The target is a DUF2190 family protein from an Altiarchaeales archaeon.

Target sequence: MVFIPRDPVVQNQFLVHDSSKGTTATAGAAVSLSASEKVETVSGSNTKPYGFLMQNVKAESSAHPTGFQLPGDLGSSDAFTGDPVGVAHLGLYDTTHYDTTQTYTAGDQLQVAADGKVTPSGSGNELHSDVVAVAQNTLDSNAVSAGRNLRIKLLI

Starting binder: SLRRLYWRIRQQLLQLQIQIKYYYYRIKEDPYDYYYYYDRRKLQELQQQYRPLYQLAQQVWRQMR

Folding the sequences together gives this model.
């Protein structure tokens, strides 16, 4: 999973992934504060997150987490659980961590879904406080099935 | 302590990774952009900072085991 900055200036904070809340997490997941300077993936829909996770998190192992091996190594900005992680608050990002049962239209308001995914705000009386981002591009069902990037502007 | 040092190095690496991702995807998405050569130079500079810091992080991590 990826979470790619698309602005030259982004606002993020380095926090610690809370190892008491699991050993794995996905880049692009909405996170909440679980304790002072610790984050966990949000567990419920329509929650207002603290931010969005910028790295994949994995269980500690005997191998050091891989970094970029340039040129062309895009995916390996991993962290161990309990290590520092980037948490995005503001800016334009490409994400692959979205609800794949839905399609997206540029301008769609987005809310938090299961596993910290983004999804279009539901039909009906959604409150402004439930909106966490706005889709910046359109993904039809073929693009979603192909795992194309969704560009989002954070509103949190 | 070595763990505190490792965490500080790790934070620096994560900051560099965010910037590297930004420039890498700009270059890949539009190689004919007006800023292409600037973006490539910035990416190269960030990679040159990243590699020795990553090696240091690996060295510190091994000493912690």
């Amino acid at each position: 999973m990826v979470f790619i900055p698309r602005d030259p200036v982004v606002q993020n904070q380095f926090l610690v992934h809370d190892s008491s809340k699991g050993t794995t997490a996905t880049a692009g997941a909405a996170v909440s504060l679980s304790a002072s300077e610790k984050v966990e993936t949000v567990s419920g829909s329509n929650t207002k997150p603290y931010g969005f996770l910028m790295q994949n998190v994995k269980a500690e192992s005997s191998a050091h987490p891989t970094g970029f091996q340039l040129p062309g190594d895009l995916g390996s900005s991993d962290a161990f659980t309990g290590d520092p992680v980037g948490v995005a608050h503001l800016g334009l990002y490409d994400t692959t961590h979205y609800d794949t049962t839905q399609t997206y239209t540029a301008g769609d308001q987005l809310q938090v879904a299961a596993d910290g995914k983004v999804t279009p705000s539901g039909s009906g009386n959604e409150l402004h406080s439930d909106v966490v981002a706005v889709a910046q591009n359109t993904l039809d069902s073929n693009a979603v099935s192909a795992g194309r990037n969704l560009r989002i502007k954070l509103l949190i | 302590s070595l763990r505190r040092l490792y965490w500080r190095i790790r934070q620096q690496l994560l900051q560099l990774q965010i910037q590297i991702k930004y420039y890498y995807y700009r270059i890949k998405e539009d190689p004919y952009d007006y800023y292409y050569y600037y973006d490539r130079r910035k990416l190269q500079e960030l990679q040159q900072q990243y590699r020795p810091l990553y090696q240091l992080a690996q060295q510190v991590w091994r000493q912690m085991r």

All structures here are computed, so read every effect on binding as a prediction rather than a measurement.

The first candidate is Tyr6Arg + Ile20Met, both in the binder's first helix. Tyr6 hydrogen-bonds to the target's His64, and Ile20 rests on its Phe68. Predicted affinity rises, and this becomes the baseline. The new arginine forms salt bridges with the target's Glu60 and Asp83, while Met20 finds no stable partner. Positive charge beside those acids is the likelier source of the gain.

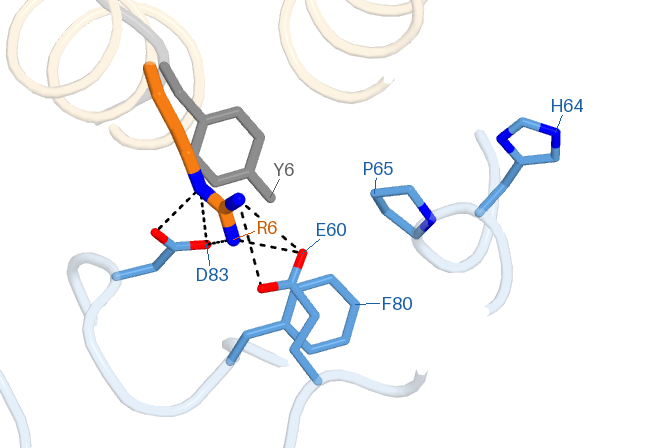
Tyr6Arg near the target's Glu60, His64 and Asp83, with the old side chain gray, the new one orange and target residues blue. Here and below, any dashes link polar atoms that lie close in one sampled model; the discussion ignores those that don't recur across predictions.

Next comes Gln15Met + Glu29Asp + Tyr50Arg. Gln15 lies against the target's Phe14, Glu29 pairs with its Arg6 and Arg151, and Tyr50, in the second helix, touches its Phe68. The prediction hardly moves, so the baseline stays. Met15 and Arg50 keep the same aromatic partners, and Asp29 still pairs with the target's Arg6, which may explain the tolerance.

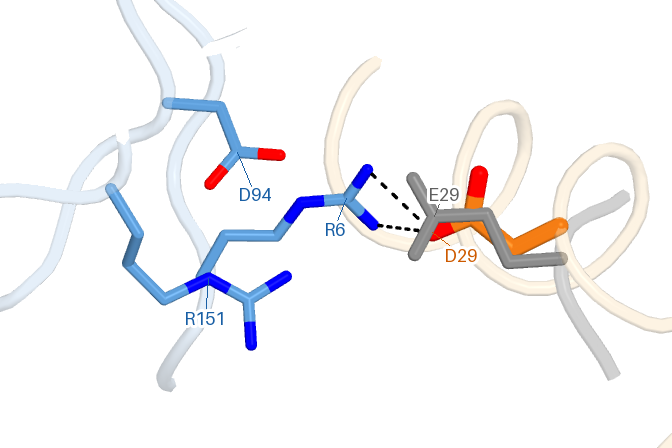
Glu29Asp with the target's Arg6, Asp94 and Arg151.

In Arg26Gln + Leu43Pro + Tyr50Ser, the first two original residues only graze the target's Arg6 and Pro71, while Tyr50 leans on its Phe68. The result is a large predicted loss. Gln26 gains a hydrogen bond to that arginine, but little Ser50 touches Pro71 instead of Phe68. Proline, lacking a backbone NH, may also disrupt the second helix.

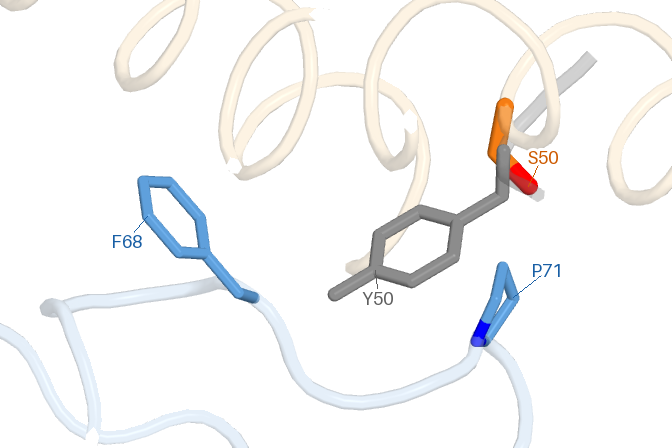
Tyr50Ser with the target's Phe68 and Pro71.

Trp7Met + Gln17Asn + Tyr50Phe revisits that position. Trp7 covers the target's Val16, Asp83 and Pro84, Gln17 brushes its Ser77, and Tyr50 meets its Phe68. The combination is computed to be favorable and becomes the baseline. Met7 retains only Pro84, but Asn17 contacts Phe68 and hydrogen-bonds to Ser77, and Phe50 spreads across Phe68, Pro71 and Gly72. A closer fit to this largely nonpolar target loop probably helps, though no single swap can claim the credit.

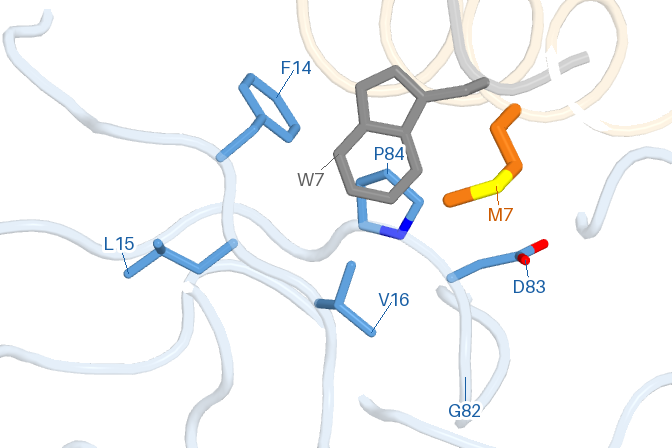
Trp7Met with the target's Val16, Asp83 and Pro84.

Arg10Leu + Leu14Val alters the first helix. Arg10 pairs with the target's Asp83, bonds to its Thr66 backbone and touches its Phe80; Leu14 contacts its Phe14, Gln55 and Phe68. Predicted affinity is about the same, and neither swap is kept. Leu10 settles on Thr66, Asp83 and Pro84, while Val14 reaches Pro84 and Val85 as well as both phenylalanines. Nonpolar packing may offset the lost salt bridge.

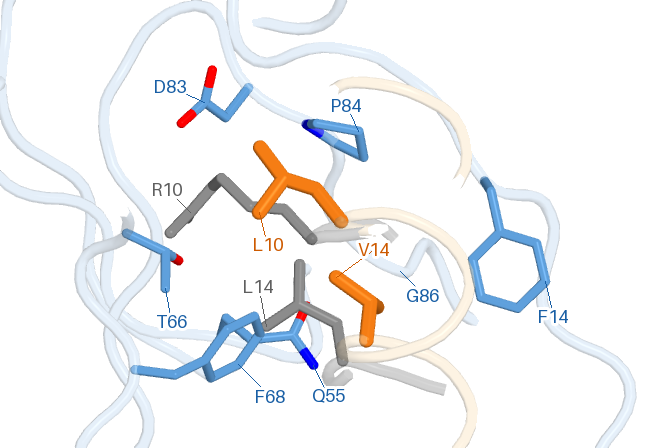
Leu14Val and Arg10Leu with the target's Phe14, Thr66, Phe68, Asp83 and Pro84.

The next candidate is Gln11His + Gln15Ile + Tyr22Leu + Arg26Tyr. Both glutamines touch the target's Phe14, Tyr22 lies along its Pro5 to Pro8, and Arg26 skims its Arg6. This is expected to be a much weaker binder. The model cannot place it reliably, so there are no new contacts to interpret. Losing the broad Tyr22 ring is one possible cause.

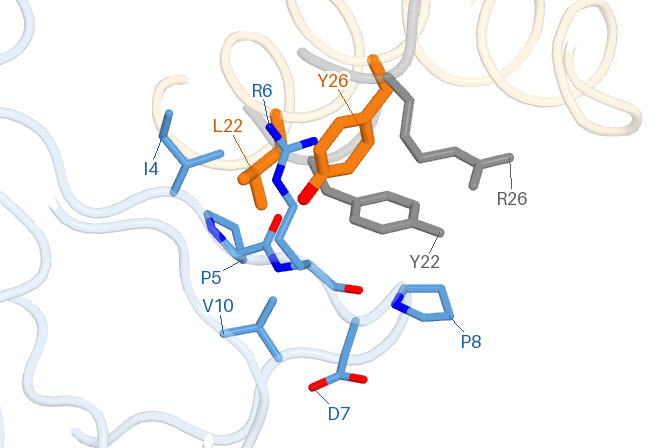
Tyr22Leu and Arg26Tyr, laid onto the baseline's pose, with the target's Pro5, Arg6, Asp7 and Pro8.

With Ile18Gln + Tyr25His + Arg26Asn, the contacts in play are Ile18 on the target's Val10 and Met54, Tyr25 on its Ile4, and Arg26 at the fringe of its Arg6. Predicted affinity falls sharply, again without a trustworthy binding arrangement. More polar side chains at 18 and 25 plausibly suit those greasy patches poorly.

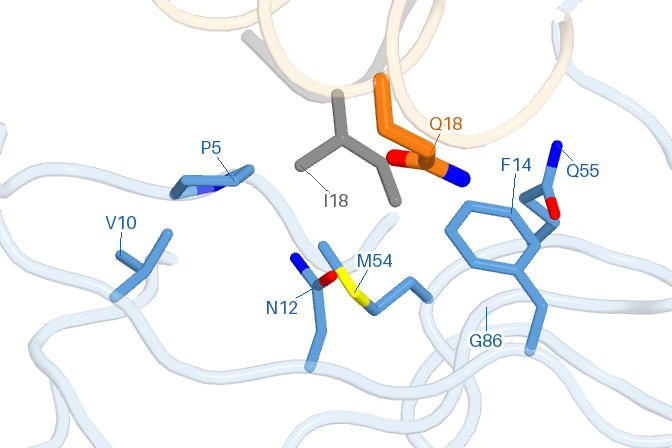
Ile18Gln with the target's Val10, Phe14 and Met54.

Met7Leu + Gln58Thr changes one residue in each helix. Met7 sits on the target's Pro84, and Gln58 only just reaches its Thr66. The candidate comes out level in the prediction and is set aside. Leu7 shifts to the target's Asp83 and Thr58 remains peripheral, so little seems to be gained or lost.

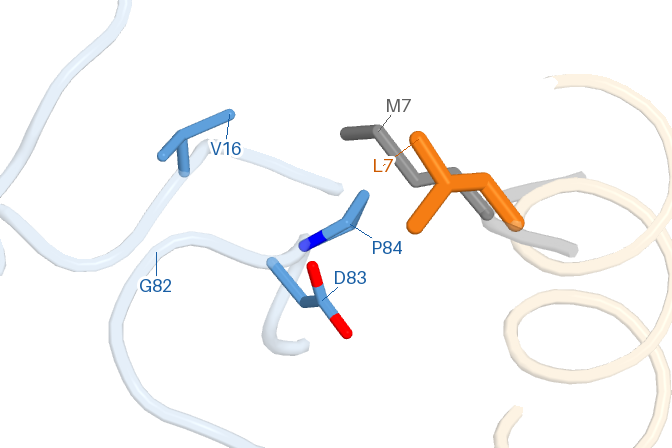
Met7Leu with the target's Asp83 and Pro84.

Then comes Arg10Lys + Tyr24Ile + Glu29Ile + Phe50Ile. On the target, Arg10 engages Thr66, Phe80 and Asp83, Tyr24 touches Leu74, Glu29 pairs with Arg6, and Phe50 spans Phe68, Pro71 and Gly72. The set is computed to be unfavorable. Lys10 preserves its salt bridge, but Ile24 loses contact, Ile29 cannot pair charges, and Ile50 keeps only Pro71. The isoleucines look the likelier culprits.

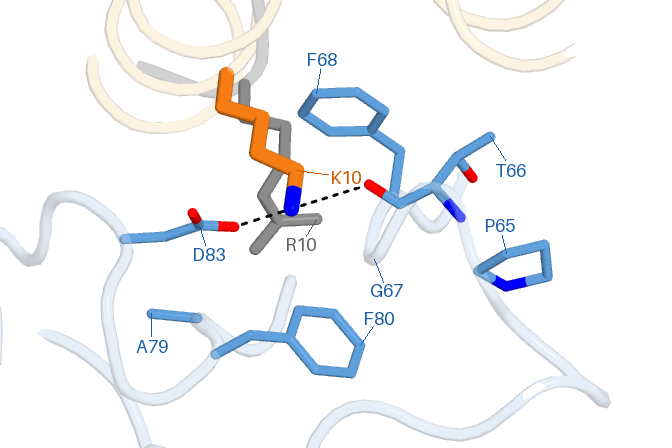
Arg10Lys with the target's Thr66, Phe68, Phe80 and Asp83.

Leu14Val + Lys21Thr + Gln58Ala + Trp61Lys involves both helices. Leu14 touches the target's Phe14, Gln55 and Phe68, Lys21 hydrogen-bonds to its Ser77, Gln58 grazes its Thr66, and Trp61 rests on its Ser62 and Pro65. This one comes out ahead in the prediction, and all four swaps join the baseline.

Val14 now adds the target's Val85, Thr21 fits against its Ile4 and Pro5, and Ala58 meets its Pro65. Lys61 pairs with the target's Glu60 and bonds to the backbone of Ser61 and His64. The binder's Arg10 also picks up Glu60, while its Arg6 loses its salt bridges. Compact side chains and a well-placed charge may share the benefit.

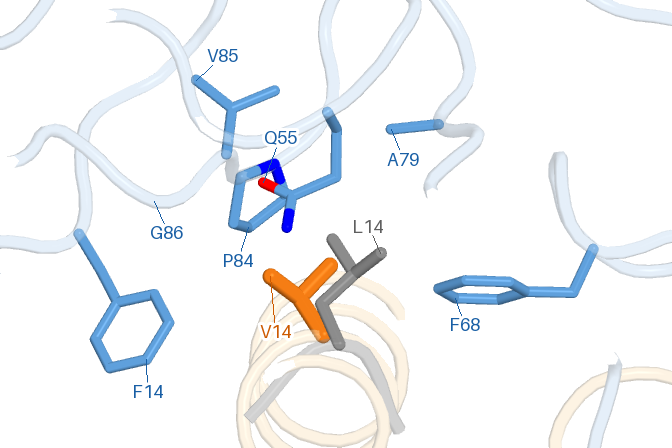
Leu14Val with the target's Phe14, Gln55, Phe68 and Val85.

In Leu13Val + Glu29Lys + Ala58Leu, Leu13 starts on the target's Thr66 and Phe68, Glu29 on its Arg6, and Ala58 on its Pro65. A large predicted loss follows. Val13 keeps only Phe68, Lys29 has no lasting contact, and Leu58 still touches Pro65. Reversing the charge beside a target arginine is a reasonable suspect, though the larger leucine could also crowd the loop.

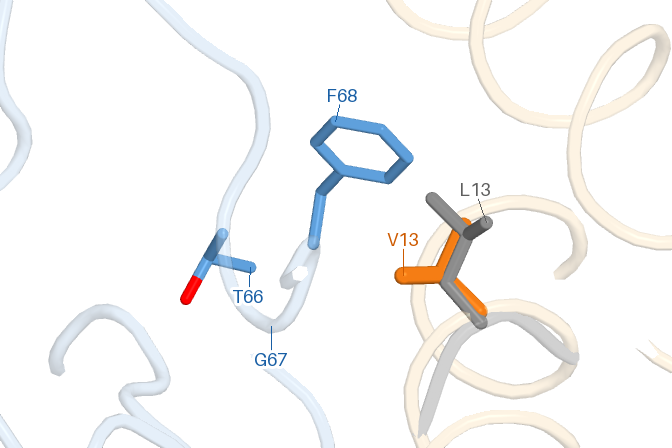
Leu13Val with the target's Thr66 and Phe68.

Met7Leu + Val14Ile + Tyr24Leu + Tyr25Trp runs along the first helix. Met7 touches the target's Pro84, Val14 its Phe14, Phe68 and Val85, Tyr24 its Leu74, and Tyr25 its Ile4. The candidate falls far behind in the prediction. Leu7 moves to Asp83 and Ile14 trades Val85 for Pro84, while Leu24 and Trp25 keep their partners. Such modest contact changes do not explain the drop.

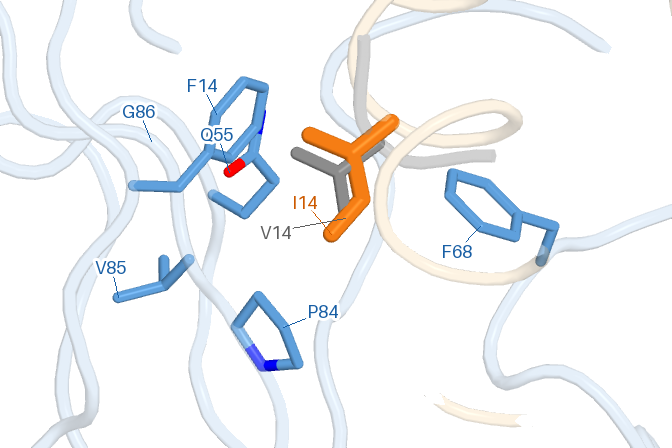
Val14Ile with the target's Phe14, Phe68, Pro84 and Val85.

Next is Tyr22Met + Glu29Ala + Arg51Phe. Tyr22 lines the target's Arg6, Asp7 and Pro8, Glu29 pairs with that same arginine, and Arg51 touches the target's Pro71. The swaps are computed to be strongly unfavorable. Met22 contacts Pro5, Asp7 and Pro8, but Ala29 and Phe51 hold on to nothing. With positions 22 and 29 both releasing the target's Arg6, that end of the interface may loosen.

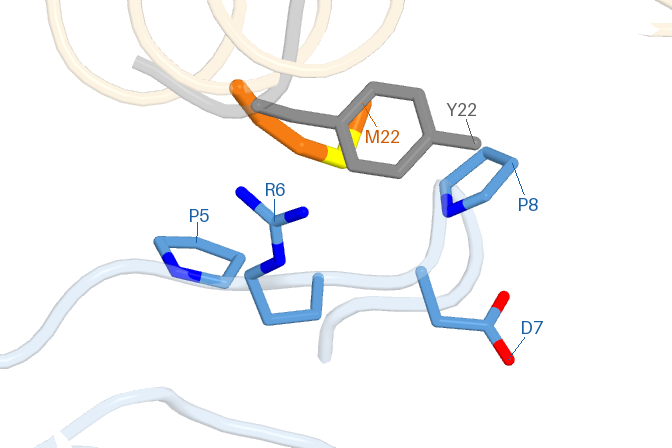
Tyr22Met with the target's Pro5, Arg6, Asp7 and Pro8.

Tyr22Trp + Tyr54Asp replaces two tyrosines. Tyr22 follows the target's Arg6 to Pro8. Tyr54 nestles among its Pro65, Phe68, Leu70 and Pro71, hydrogen-bonding to the backbone of Phe68 and Gln69. Predicted affinity drops steeply. Trp22 keeps the old contacts and adds Pro5, whereas Asp54 only brushes Thr66 and Gly67. Position 54 is the likelier cause, since a short, charged side chain cannot fill the ring's place.

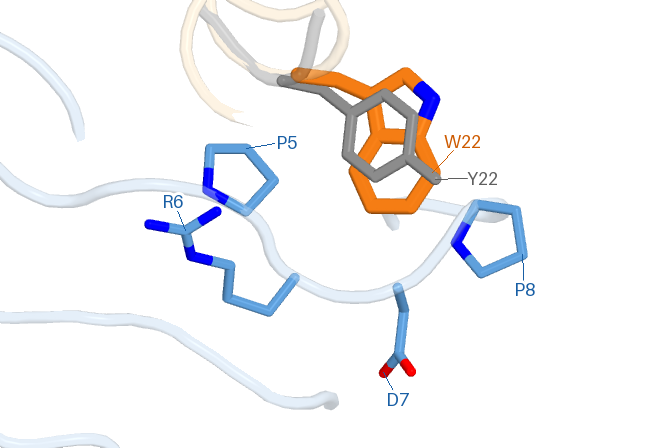
Tyr22Trp with the target's Pro5, Arg6, Asp7 and Pro8.

For Arg10Asn + Ile18Thr + Tyr25Phe + Glu29Tyr, the original target partners include Glu60 and Asp83 for Arg10, Val10, Phe14 and Met54 for Ile18, Ile4 for Tyr25, and Arg6 for Glu29. The expected binding is far weaker, and no dependable pose emerges. Removing salt bridges while making position 18 smaller and more polar may be too much at once.

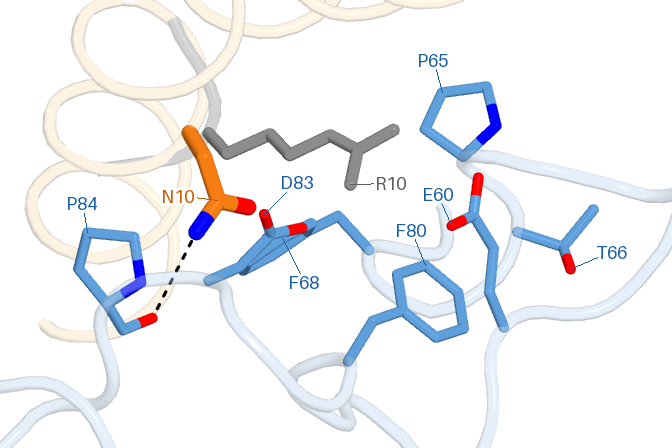
Arg10Asn with the target's Glu60, Pro65, Thr66 and Asp83.

Met7Ser + Phe50Tyr introduces hydroxyl groups where Met7 meets the target's Pro84 and Phe50 covers its Phe68, Pro71 and Gly72. The outcome is a predicted loss. Ser7 scarcely reaches Pro84, and Tyr50 gives up its packing for a hydrogen bond to the target's Gln69 backbone. That bond apparently does not repay the lost nonpolar contact.

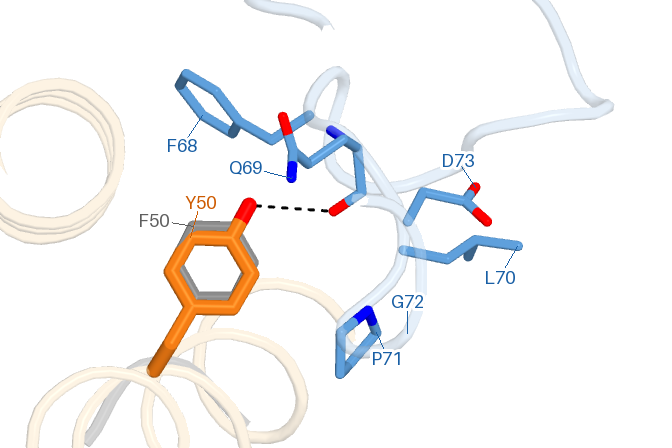
Phe50Tyr with the target's Phe68, Gln69, Pro71 and Gly72.

Another candidate is Arg10Leu + Gln11Arg + Leu56Gln + Ala58Val. Arg10 pairs with the target's Glu60 and Asp83, Gln11 touches its Phe14 and Pro84, Leu56 has no regular partner, and Ala58 meets its Pro65. The prediction is essentially unchanged, so the baseline holds. Leu10 lies on the target's Thr66, Asp83 and Pro84, Arg11 and Val58 keep their contacts, and Gln56 stays clear. The binder's Arg6 regains Asp83, perhaps covering for the missing charge.

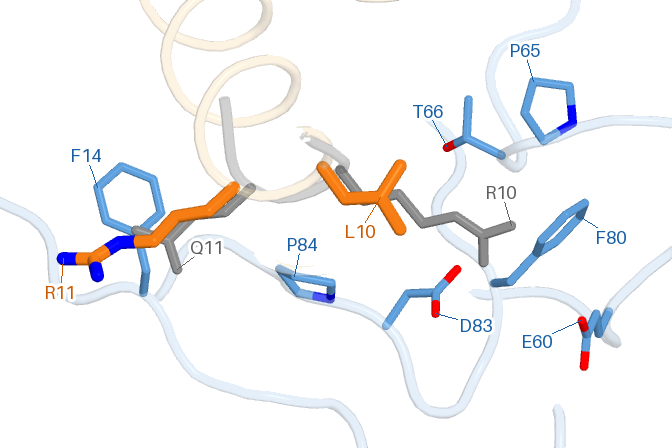
Arg10Leu and Gln11Arg with the target's Phe14, Glu60, Asp83 and Pro84.

Ile18Val + Phe50Tyr changes Ile18, on the target's Val10, Phe14 and Met54, along with Phe50, on its Phe68, Pro71 and Gly72. The pair comes out behind in the prediction. Val18 no longer reaches Phe14, while Tyr50 contacts Phe68, Leu70 and Pro71 and bonds to the Phe68 backbone. The shorter valine may be responsible, but both attempts to restore Tyr50 lose ground, which hints at a preference for phenylalanine.

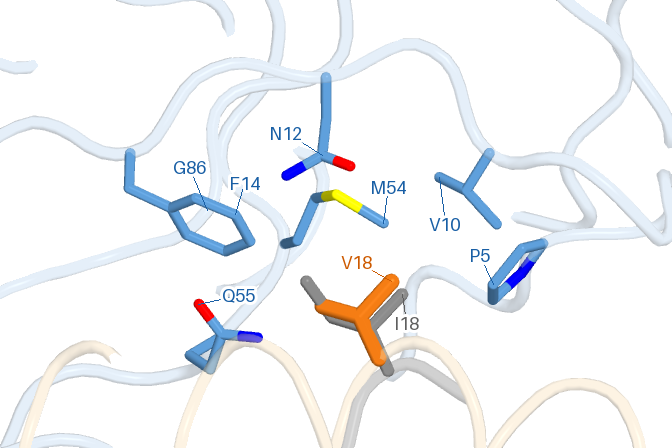
Ile18Val with the target's Val10, Phe14 and Met54.

In Asn17Ala + Ala58Arg, Asn17 begins against the target's Phe68, hydrogen-bonded to its Ser77, and Ala58 against its Pro65. This is expected to be a weaker binder. Ala17 only skims Ser77, Arg58 finds no steady partner, and the binder's Phe50 slips off Phe68. Both swaps give up contacts, so either could account for the decline.

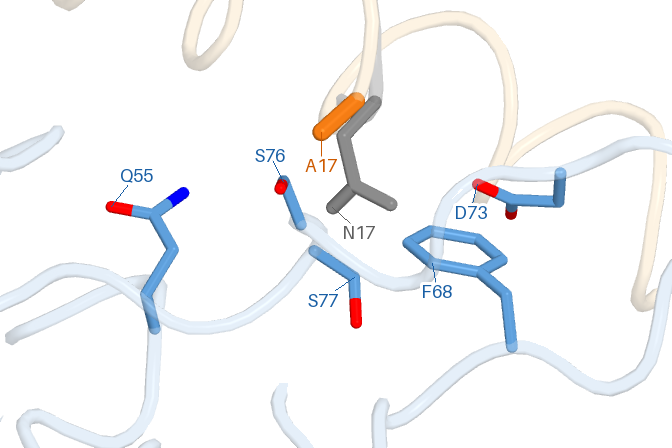
Asn17Ala with the target's Phe68 and Ser77.

The best design overall carries Tyr6Arg + Trp7Met + Leu14Val + Gln17Asn + Ile20Met + Lys21Thr + Tyr50Phe + Gln58Ala + Trp61Lys. It is predicted to bind far better than the starting binder, with a confidently modeled interface.

Final binder: SLRRLRMRIRQQLVQLNIQMTYYYYRIKEDPYDYYYYYDRRKLQELQQQFRPLYQLAAQVKRQMR

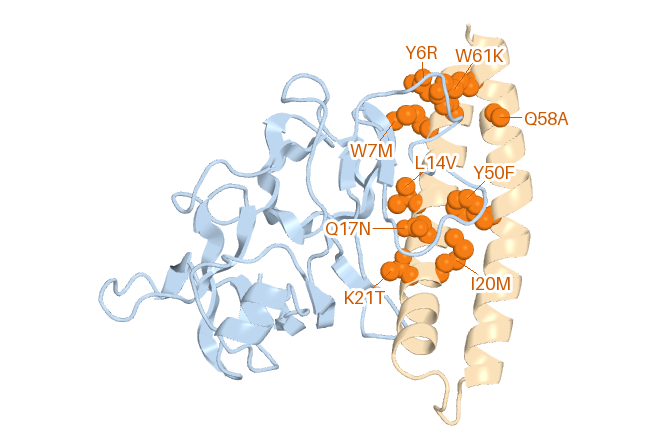
The final complex, with the target pale blue, the binder pale orange and side chains that differ from the start as orange spheres.

The predictions favor a binder that covers the target's nonpolar patches and complements the charges around them, although every candidate combines swaps, so each preference is an inference. On the first helix, that means valine at 14 between the target's Phe14 and Phe68, isoleucine at 18 against its Val10 and Met54, and tyrosines at 22, 24 and 25 along its Ile4 to Pro8 stretch and Leu74. Leucine at 13, asparagine at 17 and threonine at 21 complete the fit. On the second helix, the target's Pro65 to Gly72 loop appears to suit phenylalanine at 50, tyrosine at 54 and something compact at 58.

For charge, the models favor an acid at binder position 29, facing the target's Arg6, and basic residues near its Glu60 and Asp83. Lys61 and Arg10 supply the latter, though leucine is tolerated at 10. They argue against small or more polar replacements at 18, 50 and 54, giving up the ring at 22 or the acid at 29, and putting proline inside a helix.